Mutating a minibinder against a CBS domain-containing protein

The target is a CBS domain-containing protein from Gammaproteobacteria.

Target sequence: MITVKELMRDNVYSLRPTDTVLDARRLMVEKQIRHIPIVDIHNKFLGLITKHDILALSVSTLSDIDAVERAEIESTILLSEVMKTNVVVAELDTNLLTAGHFLLAQGHGCLPVFDGEHLCGILTESDFVRLAVYLLEKMTHTETDSHH

Starting binder sequence: ENISASAKPEKEGKKYTVIVTLTIDGRPSEDTVEVVPEDDSIPVLVYQNINGRSVFAKLKNGEVTAWVR

Every structure and outcome described here is computed, and none rests on measurement.

Mutant 1. The mutation K58->Y replaces a lysine on binder strand 5 that forms a salt bridge with target E91. The predicted binding outlook is strongly negative, and the starting sequence remains the working design. The mutant cannot be placed reliably on the target, so loss of the charge pair is only a possible cause.

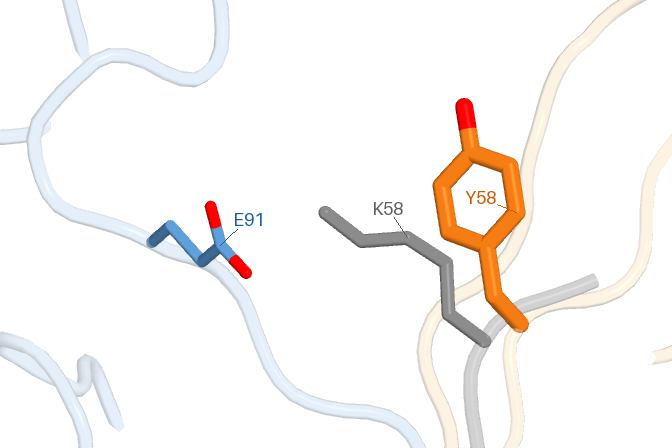
Binder mutation K58->Y near target E91, with the old side chain in gray, the new one in orange and the target in blue. Here and below, any dashes link polar atoms that lie close in one sampled model; the discussion ignores those that don't recur across predictions.

Mutant 2. R69->K changes the binder's last residue, which rests against target E117 and hydrogen bonds to its backbone. The mutation appears inconsequential for predicted binding and is not kept. Lysine still touches E117, but the hydrogen bond disappears, as do those from binder D31 to target N86 and binder W67 to target E117. These bonds seem dispensable here.

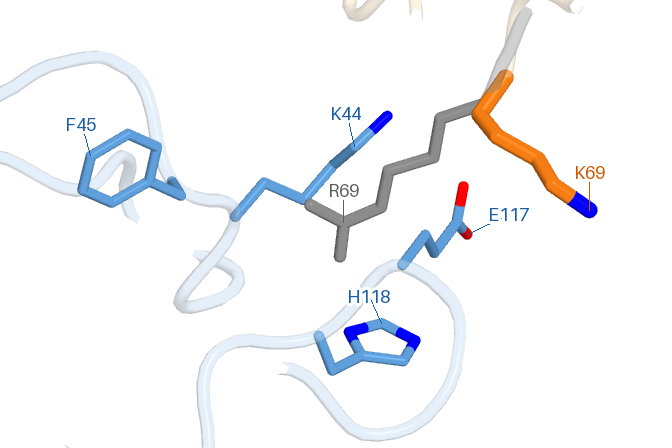
Binder mutation R69->K with target K44, F45, E117 and H118.

Mutant 3. L45->K alters a leucine on binder strand 4 that pairs with the backbone of target V89 and lies against V89 and E91. With lysine introduced, predicted affinity rises, and this becomes the working design. Lysine preserves those contacts and adds a salt bridge to target E91 and a hydrogen bond to the target G116 backbone. Its hydrocarbon stem probably stands in for leucine while its charged tip finds polar partners. Binder V46 also gains contact with target V88, and binder R69 with the target F45 backbone.

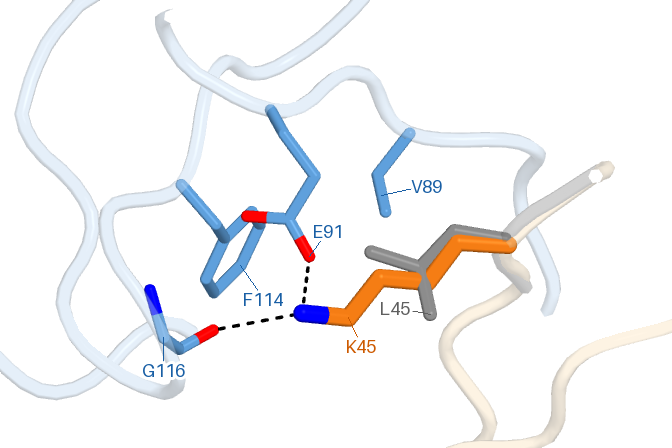
Binder mutation L45->K with target V89, E91, F114 and G116.

Mutant 4. E38->H, K45->M and W67->Y replace binder residues that make polar contacts with target H101, with E91 and G116, and with E117, respectively. The computed outlook is negative, so the working design stands. H38 and M45 keep their packing but lose their side-chain polar bonds, and Y67 finds no stable partner. Any of these losses could contribute.

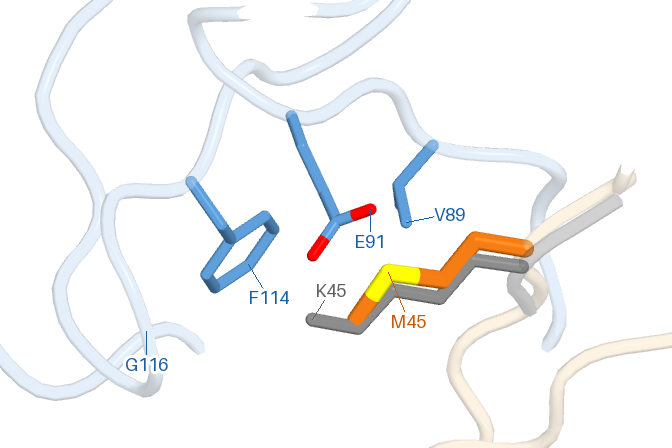
Binder mutation K45->M with target V89, E91, F114 and G116.

Mutant 5. E38->D shortens a binder loop residue that touches and hydrogen bonds to target H101. The change appears neutral for modelled binding and is set aside. Aspartate bonds to both T98 and H101 on the target helix. An added hydrogen bond may yield little because its partners must first give up bonds to water.

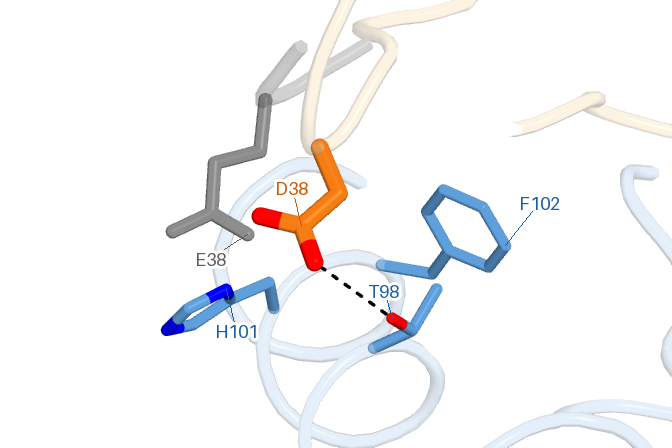
Binder mutation E38->D with target T98, H101 and F102.

Mutant 6. K45->T removes the binder lysine that reaches target V89, E91 and G116. With threonine in place, predicted affinity falls sharply, and lysine stays. Threonine maintains the backbone pairing and packing with V89 but loses E91 and G116 altogether. It is probably too short, since even uncharged leucine and methionine reach E91.

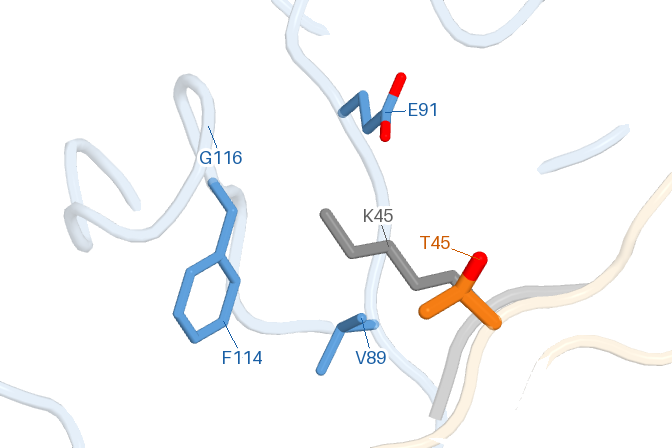
Binder mutation K45->T with target V89, E91, F114 and G116.

Mutant 7. S54->V changes a serine on binder strand 5 that only grazes target F45. The predicted outlook is strongly negative, and the mutation is dropped. Valine just brushes target K44. Elsewhere, binder V46 leaves target V88 and binder R69 loses its bond to target F45, while binder D31 regains target N86. These small shifts do not readily explain so large an effect.

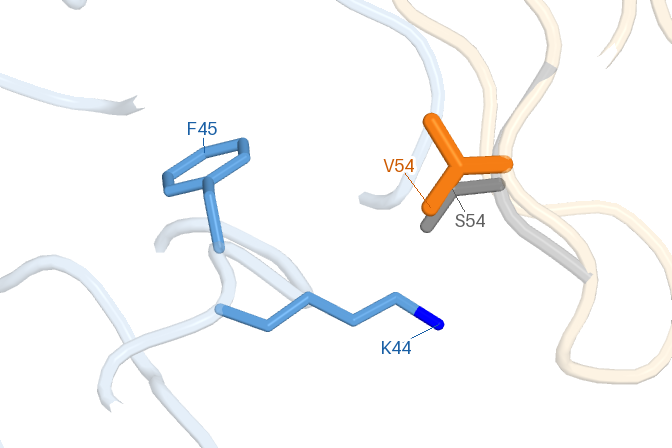
Binder mutation S54->V with target K44 and F45.

Mutant 8. T32->S and R69->Q come together. Binder T32, on strand 3, bonds through its backbone to target N86, while binder R69 bonds to the target F45 backbone and lies against target E117 and the positively charged K44. The pair appears beneficial to predicted binding and enters the working design. S32 keeps its bond, Q69 bonds to the E117 backbone, and binder D31 regains N86. Relief of repulsion from K44 may help, but neither mutation is tested alone.

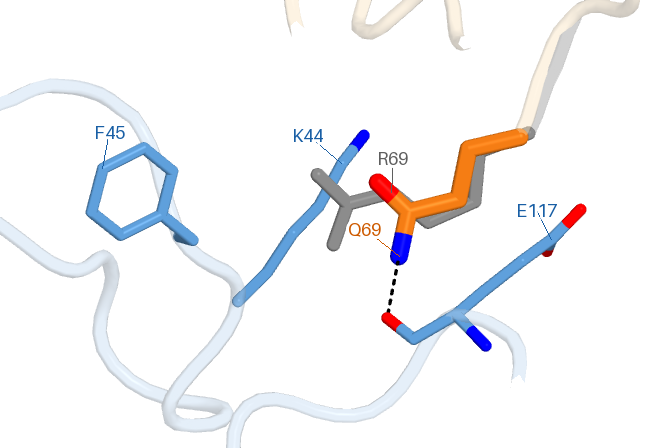
Binder mutation R69->Q with target K44, F45 and E117.

Mutant 9. V33->I, V36->I and E38->Y alter binder strand 3 and the following loop. V33 skims target N86, V36 has no stable partner, and E38 bonds to target H101. With all three introduced, computed affinity rises, and they are carried forward. I33 now lies against target N86 and V87, I36 against A105, and Y38 against L97, T98 and H101. The larger side chains plausibly bury more surface, though their separate shares are unknown.

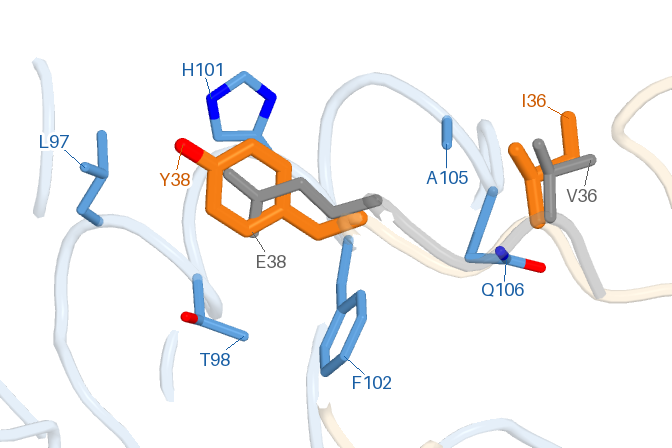
Binder mutations E38->Y and V36->I with target L97, T98, H101 and A105.

Mutant 10. N49->P replaces a residue on binder strand 4 that pairs with the backbone of target T85 and also bonds to that of target L46. The modelled outlook is strongly negative, so asparagine stays. Proline touches T85 but makes neither bond, and binder V44 and Q48 lose contact with target V88 and N86. Lacking an amide hydrogen, proline probably frays the pairing between binder and target strands.

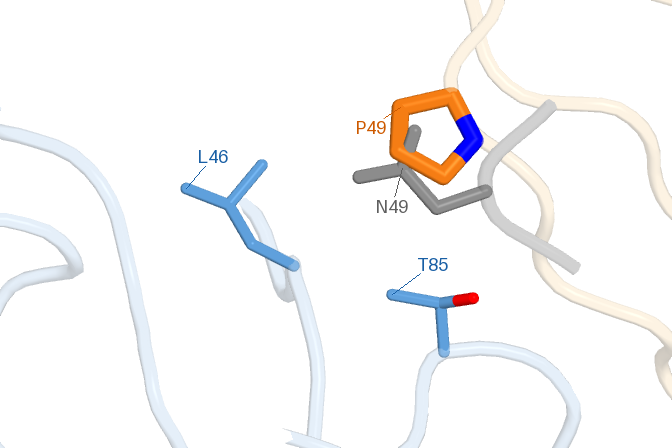
Binder mutation N49->P with target L46 and T85.

Mutant 11. Y47->F removes the hydroxyl from a tyrosine on binder strand 4 that nestles among target F45, L46 and V87, bonds to the F45 backbone and pairs with that of V87. The mutation appears inconsequential for predicted binding, and tyrosine is retained. Phenylalanine keeps everything except the bond to F45, suggesting that the ring and backbone matter more than the hydroxyl.

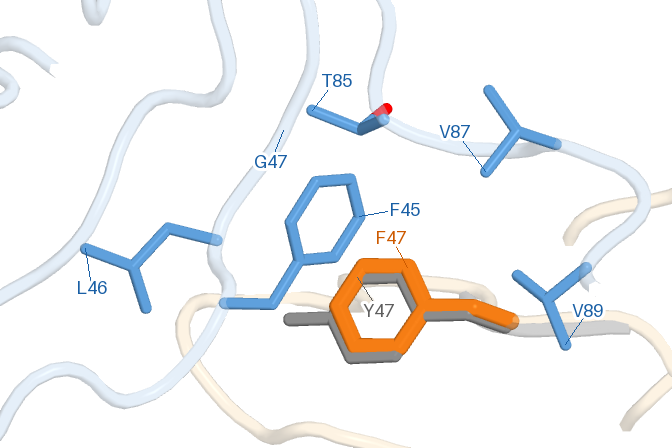
Binder mutation Y47->F with target F45, L46, T85 and V87.

Mutant 12. Y47->D, F56->L and Q69->Y are combined. Binder Y47 contacts target F45, L46 and V87; binder F56, on strand 5, contacts target F114 and E117; and binder Q69 contacts target K44 and E117. With these mutations, predicted affinity falls steeply, and none is kept. The binder shifts position, leaving D47 faintly touching target V89 and L56 and Y69 without stable partners. Losing two aromatic rings and bringing a charge to a nonpolar patch are plausible causes that cannot be separated here.

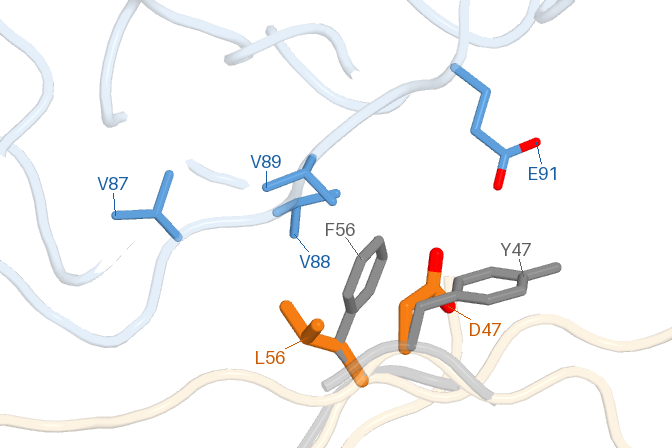
Binder mutations Y47->D and F56->L with target V87, V88, V89 and E91, the working design overlaid on the mutant's pose.

Mutant 13. I36->V, K45->F and V46->A change binder residues that contact, in turn, target A105, the V89, E91 and G116 site, and V88. The predicted outlook is negative, and the working design is unchanged. V36 still reaches A105, but A46 makes only glancing contacts. The new phenylalanine touches E91 without replacing the salt bridge or the G116 bond. Both thinner packing and lost polar bonds may count.

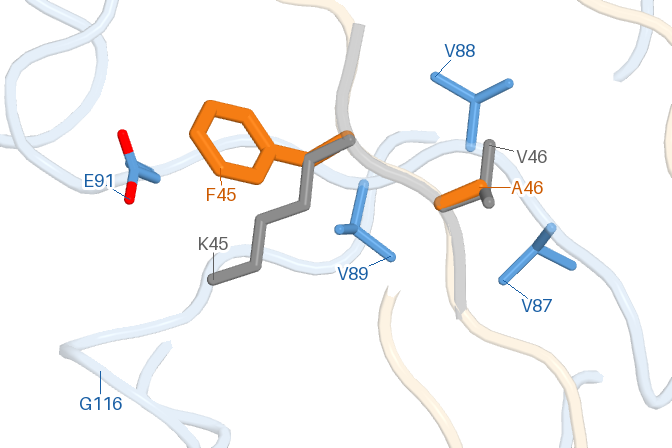
Binder mutations K45->F and V46->A with target V87, V88, V89, E91 and G116.

Mutant 14. I42->Q changes a binder loop residue that grazes target T98, while K45->F again removes the partner of target E91 and G116. The pair appears detrimental to computed binding and is discarded. Q42 only brushes target N95 and T98, the phenylalanine lies against target V89 and E91, and binder W67 loses its bond to target E117. Loss of lysine's polar bonds is a likely cause, though K45->F is never tested alone.

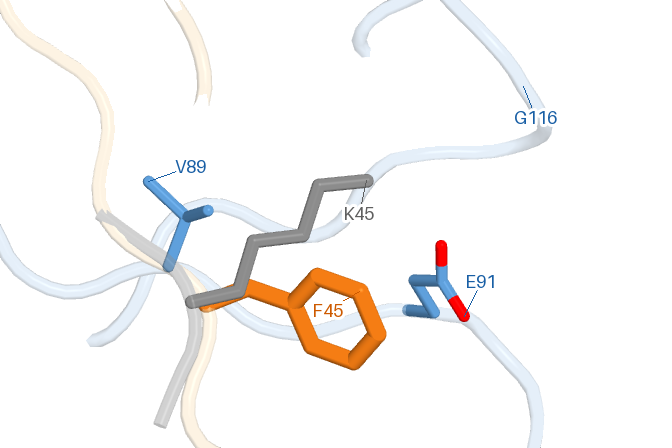
Binder mutation K45->F with target V89, E91 and G116.

Mutant 15. Y38->N, Y47->F and N49->F alter the binder's contacts with the target helix at L97, T98 and H101, the patch around target F45, and the backbones of target L46 and T85, respectively. With these introduced, predicted affinity drops greatly, and the mutant is rejected. No reliable bound structure emerges. Because Y47->F is tolerated alone, suspicion falls on the lost ring at binder position 38 or the added bulk at 49.

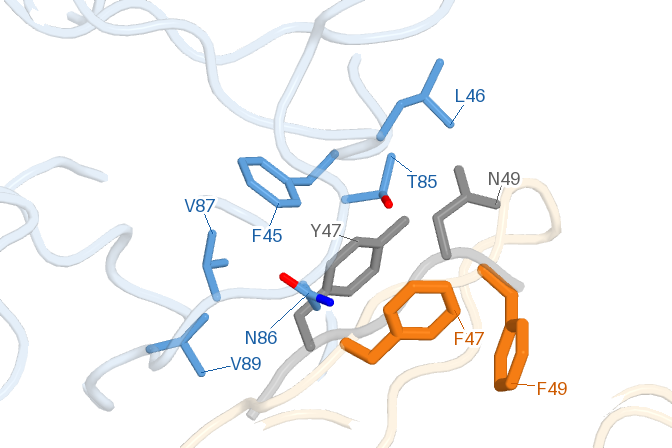
Binder mutations Y47->F and N49->F, overlaid on the working design's pose, with target F45, L46, T85 and V87.

Mutant 16. Y38->L, K45->I and Y47->R replace the binder's ring on the target helix, its salt bridge to target E91 and its ring among target F45, L46 and V87. The computed outlook is strongly negative, and all three are dropped. L38 touches target H101 and A105, while I45 lacks lysine's polar side-chain contacts. R47 bonds to the backbones of target F45, L46 and T85 but gives up packing against L46 and V87, and binder N49 separates from T85. The new hydrogen bonds apparently cannot repay the combined losses.

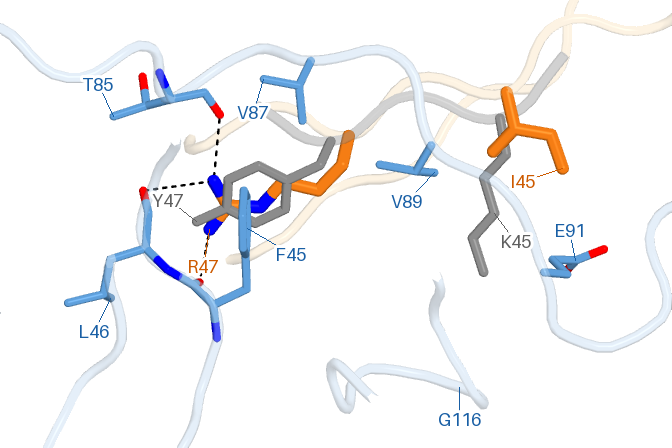
Binder mutations Y47->R and K45->I with target F45, L46, T85, V87, V89 and E91.

Mutant 17. Q48->F replaces a glutamine on binder strand 4 that rests against target N86. The mutation appears beneficial to predicted binding and joins the working design. Phenylalanine touches the same residue, so the contacts alone do not explain the gain. Its ring may cover N86 more fully, or its preference for strand conformations may steady this segment.

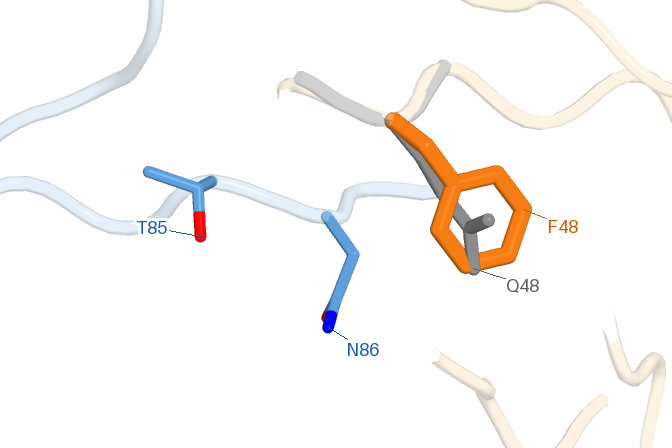
Binder mutation Q48->F with target T85 and N86.

Mutant 18. S32->T, Y38->D and Q69->R change binder residues that contact, in turn, target N86, the helix at L97, T98 and H101, and the loop residues K44 and E117. With these introduced, predicted affinity holds about steady, and the working design stands. T32 keeps the N86 bond, D38 gives up L97 but hydrogen bonds to T98 and H101, and R69 bonds to the target F45 backbone. Polar bonds may substitute for ring packing on the helix, or opposing effects may cancel.

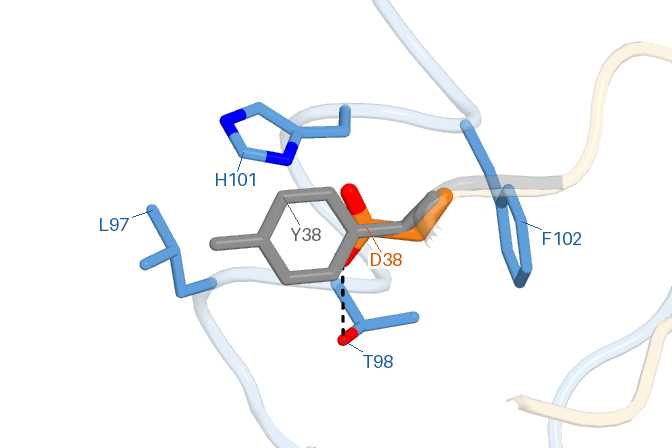
Binder mutation Y38->D with target L97, T98, H101 and F102.

The best design overall is mutant 17, which carries T32->S, V33->I, V36->I, E38->Y, L45->K, Q48->F and R69->Q. It is predicted to bind far better than the starting design, and its interface is modelled with confidence.

Final binder sequence: ENISASAKPEKEGKKYTVIVTLTIDGRPSEDSIEVIPYDDSIPVKVYFNINGRSVFAKLKNGEVTAWVQ

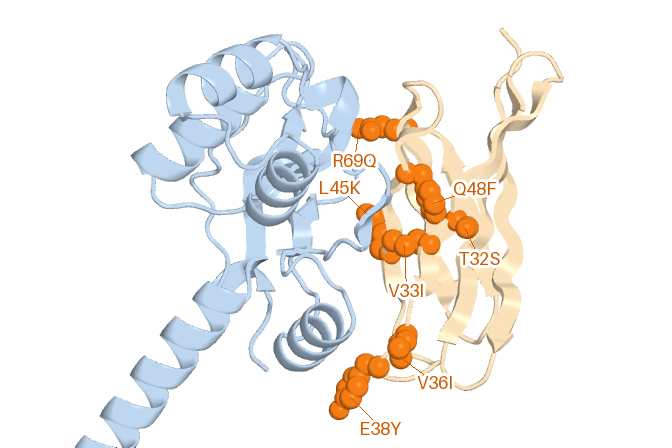
The final complex, with the target in pale blue, the binder in pale orange and side chains that differ from the start as orange spheres.

The predictions favor a binder whose strand 4 pairs, through the backbones of positions 45, 47 and 49, with target V89, V87 and T85. Along this strand they favor lysine at 45 to reach target E91 and G116, tyrosine or phenylalanine at 47 against target F45, L46 and V87, phenylalanine at 48 over target N86, and asparagine at 49 to bond to the target L46 backbone.

Around that core, the evidence comes mostly from combined mutations. The favored design has isoleucines at binder positions 33 and 36 and phenylalanine at 56, the last against target F114 and E117. Binder position 38 seems to accept either a ring or a hydrogen-bonding aspartate against the target helix, and position 69 tolerates several long polar side chains.

The predictions argue against proline at binder position 49 and short threonine at 45, and less directly against nonpolar residues at 45 or a charge at 47. They also favor leaving binder S54 and K58 alone: neither is a main contact in the final interface, yet the one substitution tried at each carries a large predicted cost.